Nanobody variants against a CdiI immunity protein

An aspartate one residue from the end of the target chain was the landmark of this site, a negative charge set among aromatic side chains, glutamates and exposed loop backbone. The target was a CdiI immunity protein domain-containing protein from Alphaproteobacteria, and the binder was a nanobody (VHH).

Target sequence: MGKVGRLIEIVERLSEFDEYDTIYASEPWTEDPDAMVATGLDTGRSPPEAVEAGLEYFLEIHISREVIEGWLASIEEKPSLSAVCQRLIQYAVNDA

Starting nanobody: QVQLVESGGGVVQPGRSLRLSCAASGFTSRHRNMGWYRQAPGKQRELVASIFGLRDTTTYADSVKGRFTISRDNSKNTMYLQMNSLKPEDTAVYYCAKFRGGGNISNVTYWGQGTQVTVSS

Modelled complex:
């Protein structure tokens, strides 16, 4: 069962989560929203714990990893954790 | 730029088949959650079929189960809808869409322009 924490904490530990799980986060997705990792339902709908916590679909774990990996390959310097988090937020807002 | 481009629509007789394609481009990462939606004259746009997640989980509207098949080829960034045993009530504009979360229409983030499918004798 997922625990509500902070998005940046989830991003810091991104490699530890199941690739099939999903990040849910409180809107607005500015810098450090509340978030949790949970398993989405077979229908793609949000699980009860995310709904009860007022969290919206943010990004699936596998998508988050792909976005970060692609971005890291395109830049020369290692970004800060905050910059990684902001990159994911930008991707989630645009869904692209 | 994000683009979704449908093709494969047309006019066919009842009982025949059509295959729709949706070419996707402009996404930073692989697009996972996509679907086909349709809008018949005088009706609201509705989900026909979706494919989502890393496991390519599929869903279908009851009215098309057993007749339509959604699939995709990630190497070509293309999603397909095979439509068999077409009926006049399948007549609609069909839209390719990208969504986040579940496939209900409120979750759609990008739409294609649509392709007309007409089933008539």
């Amino acid at each position: 069962m997922g625990k509500v924490g902070r998005l940046i904490e989830i991003v810091e530990r991104l490699s530890e989560f199941d690739e099939y799980d999903t990040i849910y986060a409180s809107e607005p997705w500015t810098e450090d929203p509340d978030a949790m990792v949970a398993t989405g339902l077979d229908t793609g709908r949000s699980p009860p714990e995310a709904v009860e916590a007022g969290l919206e679909y943010f990004l699936e774990i596998h998508i988050s990893r792909e976005v970060i990996e692609g971005w890291l390959a395109s830049i020369e310097e290692k970004p800060s954790l905050s910059a990684v988090c902001q990159r994911l937020i930008q991707y989630a807002v645009n869904d692209a | 730029q994000v683009q979704l481009v449908e093709s494969g629509g047309g006019v066919v007789q009842p009982g025949r088949s059509l295959r729709l394609s949706c070419a996707a481009s402009g996404f930073t990462s692989r697009h996972r959650n996509m679907g086909w939606y349709r809008q018949a004259p005088g009706k609201q746009r509705e989900l026909v079929a979706s494919i989502f997640g890393l496991r390519d989980t599929t869903t279908y509207a009851d009215s098309v189960k057993g007749r339509f098949t959604i699939s995709r080829d990630n190497s070509k960034n293309t999603m397909y809808l095979q439509m068999n045993s077409l009926k006049p009530e399948d007549t609609a504009v069909y839209y390719c869409a990208k969504f986040r979360g579940g496939g209900n229409i409120s979750n759609v983030t990008y739409w294609g322009q649509g392709t007309q499918v007409t089933v008539s004798s």

All structures and outcomes described here were predicted by computation, and none was checked in the laboratory. Residues were numbered sequentially along each chain, without an antibody numbering scheme. Each round made one mutation in the running best, initially the starting nanobody.

At the outset, the nanobody's CDR1 loop lay near target Glu66, Tyr91 and Ala96, and CDR2 reached the loops around target Tyr20 and Thr43. CDR3 gathered around the target's aspartate, Asp95, which formed a salt bridge with binder Lys98.

In round 1, L54Y decreased the predicted affinity. Leu54 in CDR2 had rested against target Glu19, Tyr20 and His62, whereas the tyrosine variant could not be placed reliably on the target. A long, rigid ring may have fitted poorly where the smaller leucine had sat.

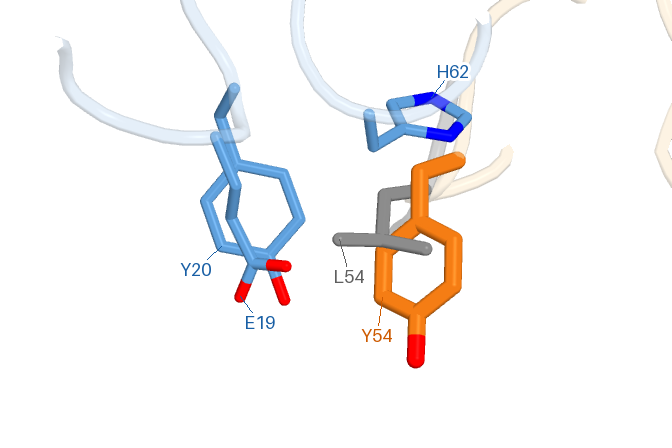
L54Y beside target Glu19, Tyr20 and His62, with the old side chain in gray, the new one in orange and target residues in blue. Dashes in these pictures mark polar contacts in a single prediction; the text follows the consensus of the predictions, so the two can differ.

Round 2 tried T109N, and the modelled interaction got weaker. Thr109 in CDR3 had both touched target Asp95 and hydrogen-bonded to it. The variant's binding geometry was uncertain, but asparagine can also donate hydrogen bonds, so threonine's shorter reach and branched shape probably mattered.

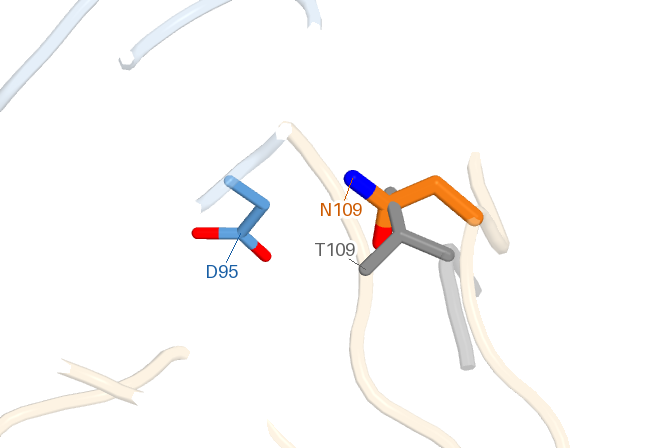
T109N beside target Asp95.

R100F, in round 3, was disfavored by the calculation. Arg100 in CDR3 had lain against target Tyr57 and Asp95 while hydrogen-bonding to the backbone of Ala92 and Val93. Phenylalanine offers a flat surface but no side-chain donor for backbone carbonyls, which may explain why no dependable complex emerged.

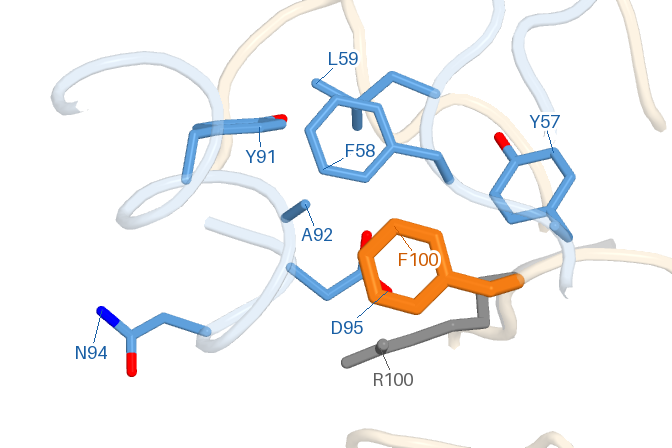
R100F laid onto the earlier pose, among target residues including Tyr57, Ala92 and Asp95.

S29R was inferior by the score in round 4. Ser29 in CDR1 had made a hydrogen bond to target Glu66. Arginine might seem a natural partner for that acid, yet the variant had no well-defined placement. Its length may have been awkward here despite the complementary charge.

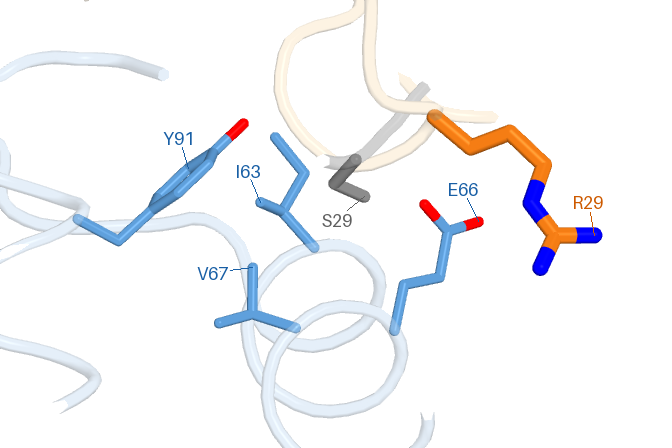
S29R laid onto the earlier pose, near target Ile63, Glu66, Val67 and Tyr91.

In round 5, S29D left the predicted affinity about the same. In place of serine's bond to target Glu66, Asp29 touched Ile63 and hydrogen-bonded to Tyr91. Binder Lys98 gained a hydrogen bond to the backbone of target Asp95, while binder Thr28 lost contact with target Tyr91. The gains and losses apparently balanced, and the mutation was not kept.

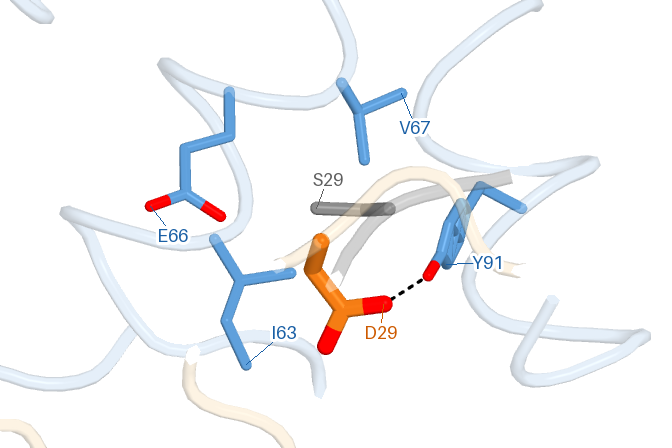
S29D near target Ile63, Glu66, Val67 and Tyr91.

Round 6, R32L, was computed to be roughly neutral. Neither arginine nor leucine at this CDR1 position held a steady contact with the target, which plausibly made the charge dispensable in this design. Binder Arg100 picked up a contact with target Trp29, but the starting nanobody remained the running best.

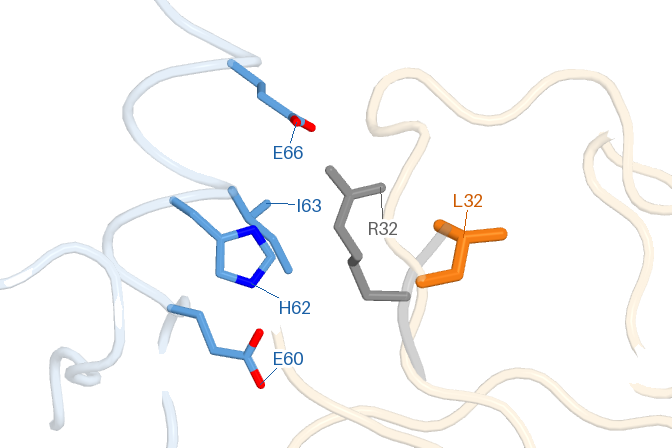
R32L with target Glu60, His62, Ile63 and Glu66.

With F52Y in round 7, the modelled interaction weakened. Phe52 in CDR2 had covered the target loop of Asp42, Thr43 and Gly44, and the variant's position was left unresolved. Tyrosine adds only a hydroxyl, so that group may have lacked either room or a hydrogen-bonding partner.

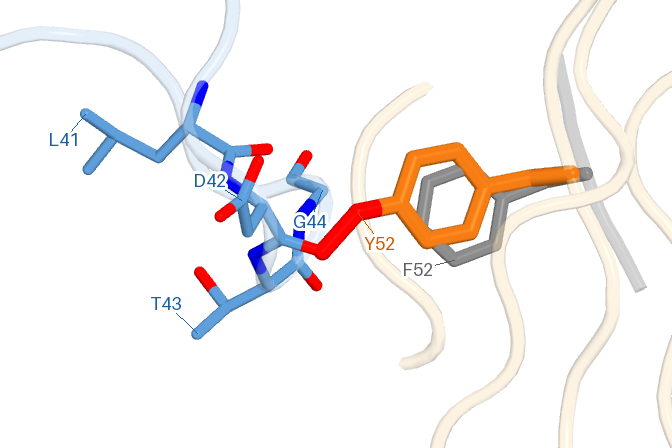
F52Y beside target Leu41, Asp42, Thr43 and Gly44.

In round 8, S29I greatly increased the predicted affinity, and the variant became the running best. Serine's hydrogen bond to target Glu66 disappeared, and Ile29 itself made no lasting contact with the target. Elsewhere, binder Arg32 gained a hydrogen bond to target Tyr91, and binder Lys98 gained one to the backbone of target Asp95. Binder Phe27 and Tyr110 let go of target Ala96, as did binder Thr28 of target Tyr91.

The direct contacts of position 29 did not explain the result. This position often holds a hydrophobic side chain that points into an antibody domain, so isoleucine may have anchored CDR1 in a shape that presented Arg32 to the target. That reading would also fit the lack of benefit from charged arginine or aspartate.

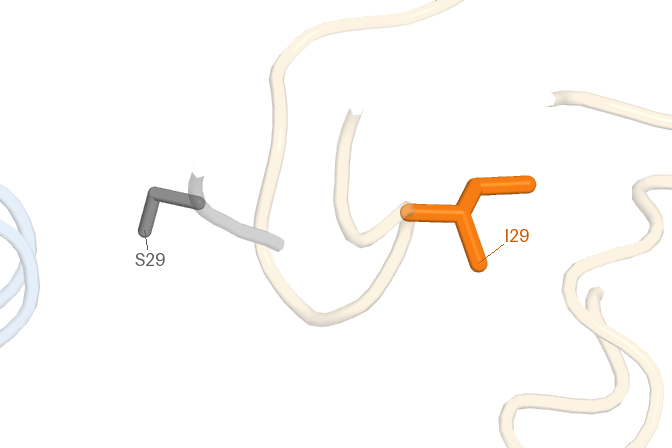
S29I with the old binder laid onto the new pose and no target residue close enough to draw.

Round 9 added R100S to the Ile29 design, and the predicted affinity decreased sharply. Serine was presumably too short to lie along target Tyr57 and Asp95 or to reach the backbone of Ala92 and Val93 as arginine had. No trustworthy arrangement of the two proteins was found.

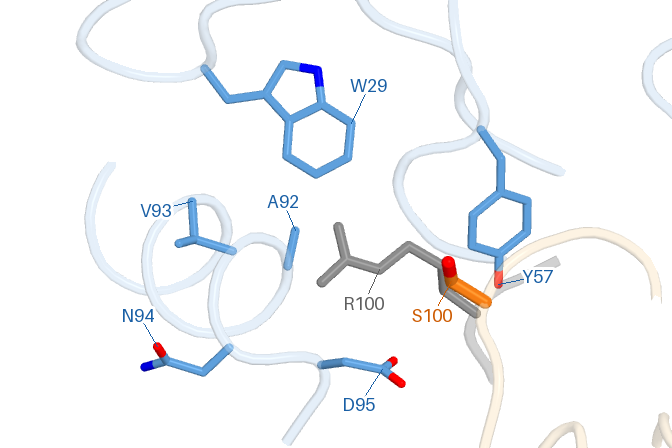
R100S laid onto the earlier pose, with target Trp29, Tyr57 and Ala92 through Asp95.

F99Y was computed to be unfavorable in round 10. Both rings at this CDR3 position only grazed target Asp95, but in the variant, binder Phe52 lost its contacts with target Thr43 and Gly44. The added hydroxyl may therefore have acted indirectly, by shifting how the binding loops sat.

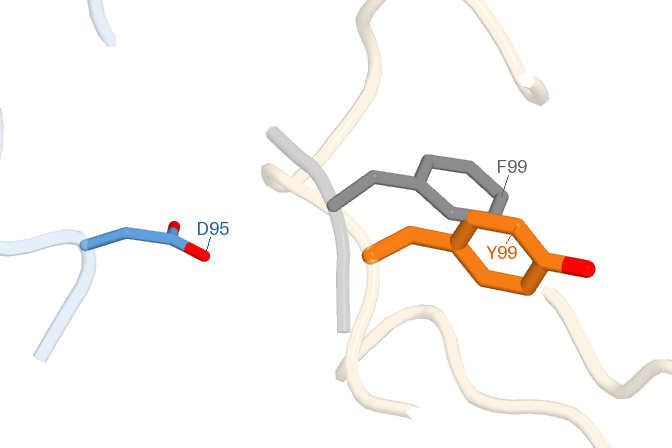
F99Y near target Asp95.

In round 11, G101A made the modelled interaction much weaker. Gly101 in CDR3 had merely brushed target Gly44 and Tyr57, too little to explain so large an effect, and the alanine variant had no clear binding mode. The loop may have needed a backbone bend that glycine allows, or had no space for a methyl group.

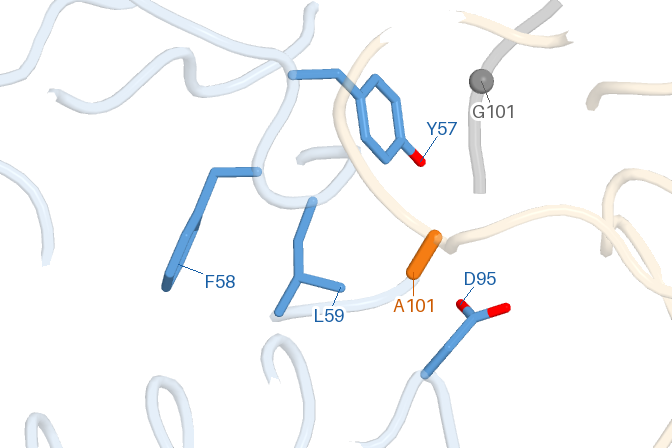
G101A laid onto the earlier pose, near target Tyr57, Phe58, Leu59 and Asp95.

R55D, the mutation in round 12, was strongly disfavored by the calculation. Arg55 in CDR2 had leaned on target Tyr20, and its replacement left the complex poorly defined. Aspartate offers little surface to an aromatic ring, and its negative charge was probably unwelcome near acidic target residues such as Glu19.

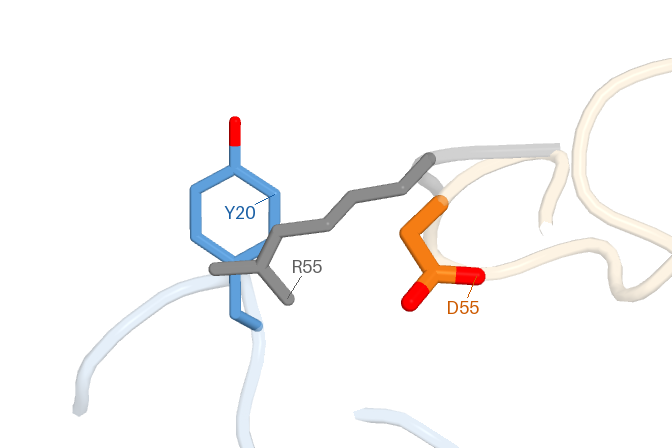
R55D laid onto the earlier pose, beside target Tyr20.

Round 13 tested R100Y, which was far inferior by the score. Arginine's contacts with target Tyr57, Asp95 and the Ala92 and Val93 backbone gave way to an uncertain placement. A ring bearing a hydroxyl apparently could not replace arginine's flexible reach, positive charge and hydrogen-bond donors, in keeping with the results for phenylalanine and serine.

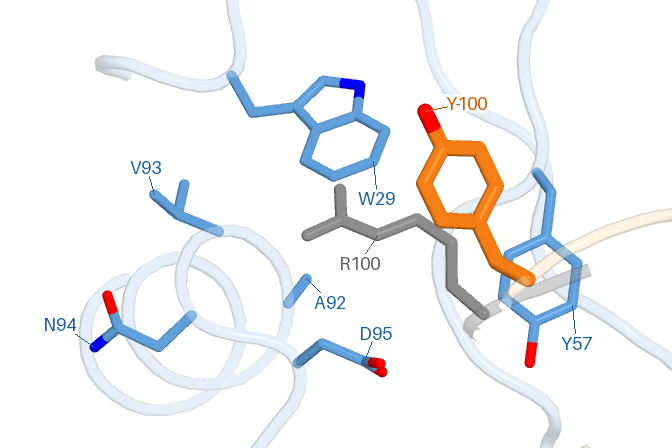
R100Y laid onto the earlier pose, with target Trp29, Tyr57 and Ala92 through Asp95.

N33G brought a large decrease in predicted affinity in round 14. Asn33 in CDR1 had hydrogen-bonded to target Glu60, and the glycine variant could not be positioned with confidence. Removing the side chain took away that bonding group and may also have loosened the loop.

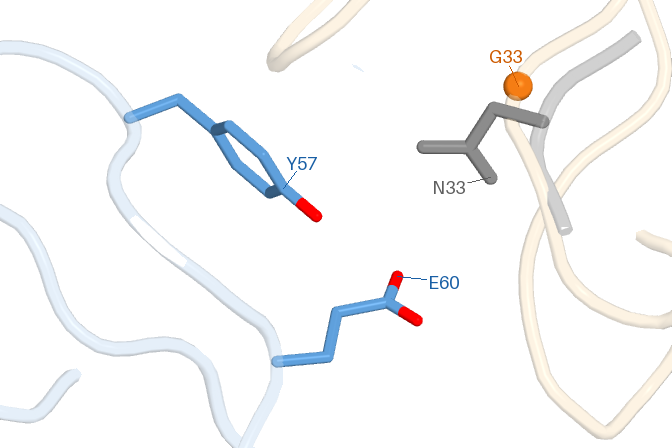
N33G near target Tyr57 and Glu60.

In round 15, Y110L was computed to be highly unfavorable. Tyr110 in CDR3 had rested on target Asp95 and hydrogen-bonded to the backbone of Asn94. The variant yielded no reliable structure of the complex, perhaps because leucine's side chain kept hydrophobic bulk but could not supply the polar link.

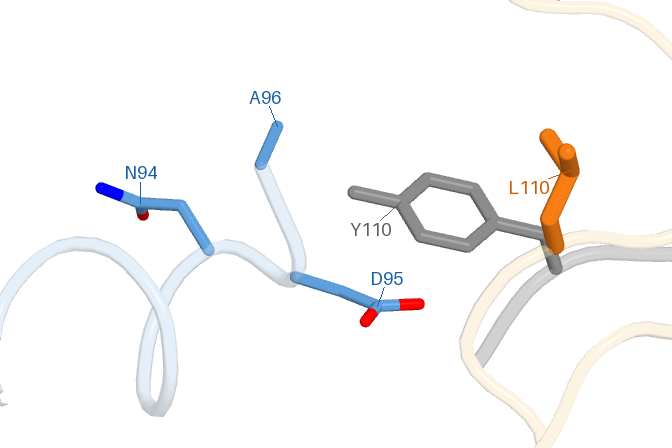
Y110L beside target Asn94, Asp95 and Ala96.

Round 16 introduced L54F, and the modelled interaction became far weaker. Leucine's fit against target Glu19, Tyr20 and His62 was replaced by no convincing alternative. Since tyrosine had also been disfavored here, the aromatic ring itself was a likelier obstacle than tyrosine's hydroxyl.

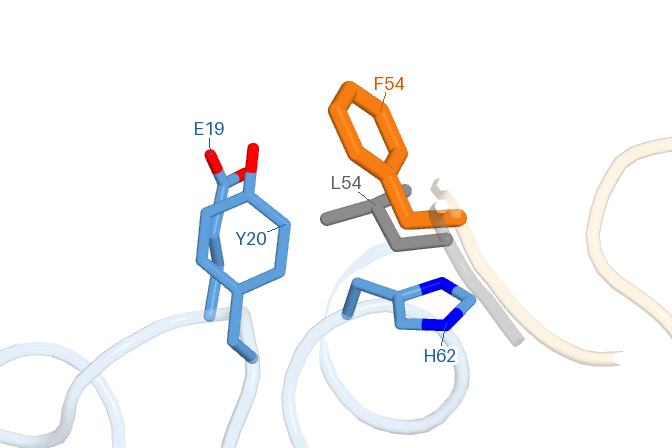
L54F laid onto the earlier pose, beside target Glu19, Tyr20 and His62.

R32H was heavily disfavored by the calculation in round 17. In the running best, Arg32 touched target Ile63, formed a salt bridge with Glu66 and hydrogen-bonded to Tyr91. Histidine, shorter and mostly uncharged, probably could not do the same, and the variant's placement was doubtful. Leucine had been tolerated here in the Ser29 design, where Arg32 had no steady partner. The contrast suggested that arginine became valuable once Ile29 was present, although the two rounds used different replacements.

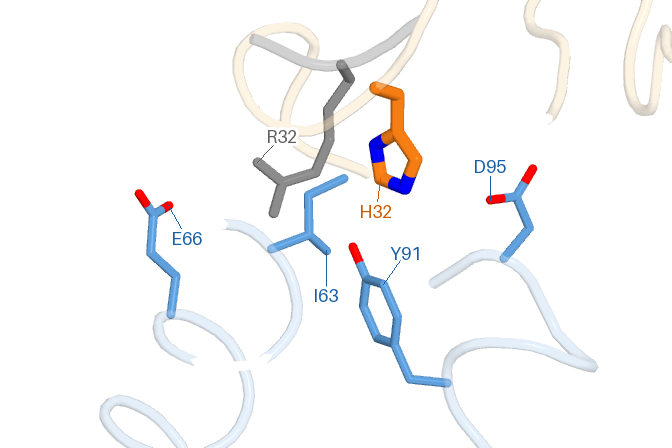
R32H with target Ile63, Glu66, Tyr91 and Asp95.

In round 18, G102W made the modelled interaction stronger and was carried forward. Gly102 in CDR3 had formed a backbone-to-backbone hydrogen bond with target Gly44, whereas Trp102 lay against Gly44 and Arg45. A broad indole ring suits both exposed backbone and an arginine side chain, and the added surface probably outweighed the hydrogen bond that was no longer seen.

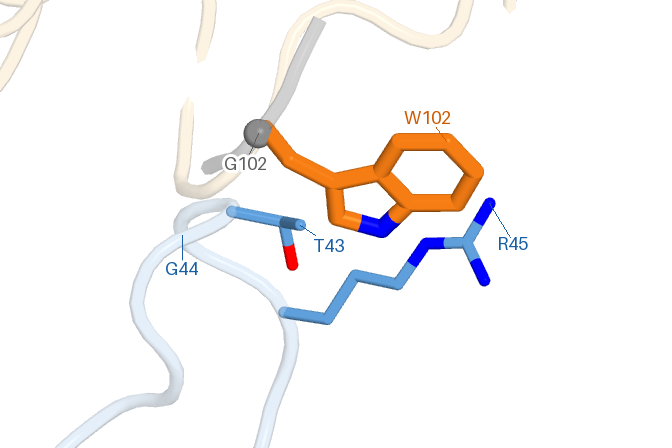
G102W beside target Thr43, Gly44 and Arg45.

The best design of the series was S29I/G102W. It was far superior to the start by the score, although its interface was predicted with only moderate confidence.

Final nanobody: QVQLVESGGGVVQPGRSLRLSCAASGFTIRHRNMGWYRQAPGKQRELVASIFGLRDTTTYADSVKGRFTISRDNSKNTMYLQMNSLKPEDTAVYYCAKFRGWGNISNVTYWGQGTQVTVSS

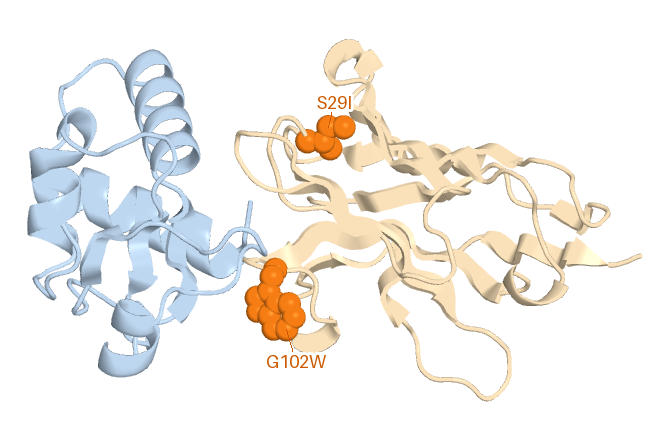
The whole final complex, with the target in pale blue, the binder in pale orange and the side chains of S29I/G102W as orange spheres.

Against this target, the predictions favored a CDR3 that surrounded target Asp95 and the neighboring backbone with positive charge and hydrogen-bond donors. Binder Arg100, Thr109 and Tyr110 each did better than every replacement tried. Lys98 supplied a salt bridge, though it was never varied. In CDR1, the predictions favored hydrophobic isoleucine at position 29, probably as internal support, together with Arg32 facing target Glu66 and Tyr91 and Asn33 for target Glu60.

At the target loop from Thr43 to Arg45, the preferred binder residues were aromatic Phe52 and Trp102, while the patch around target Tyr20 suited aliphatic Leu54 and long, positive Arg55. On the binder, the calculations argued against aromatic rings at 54 or 100, added hydroxyls at 52 or 99, an acid at 55, arginine at 29, histidine at 32, and even the small step from glycine to alanine at 101.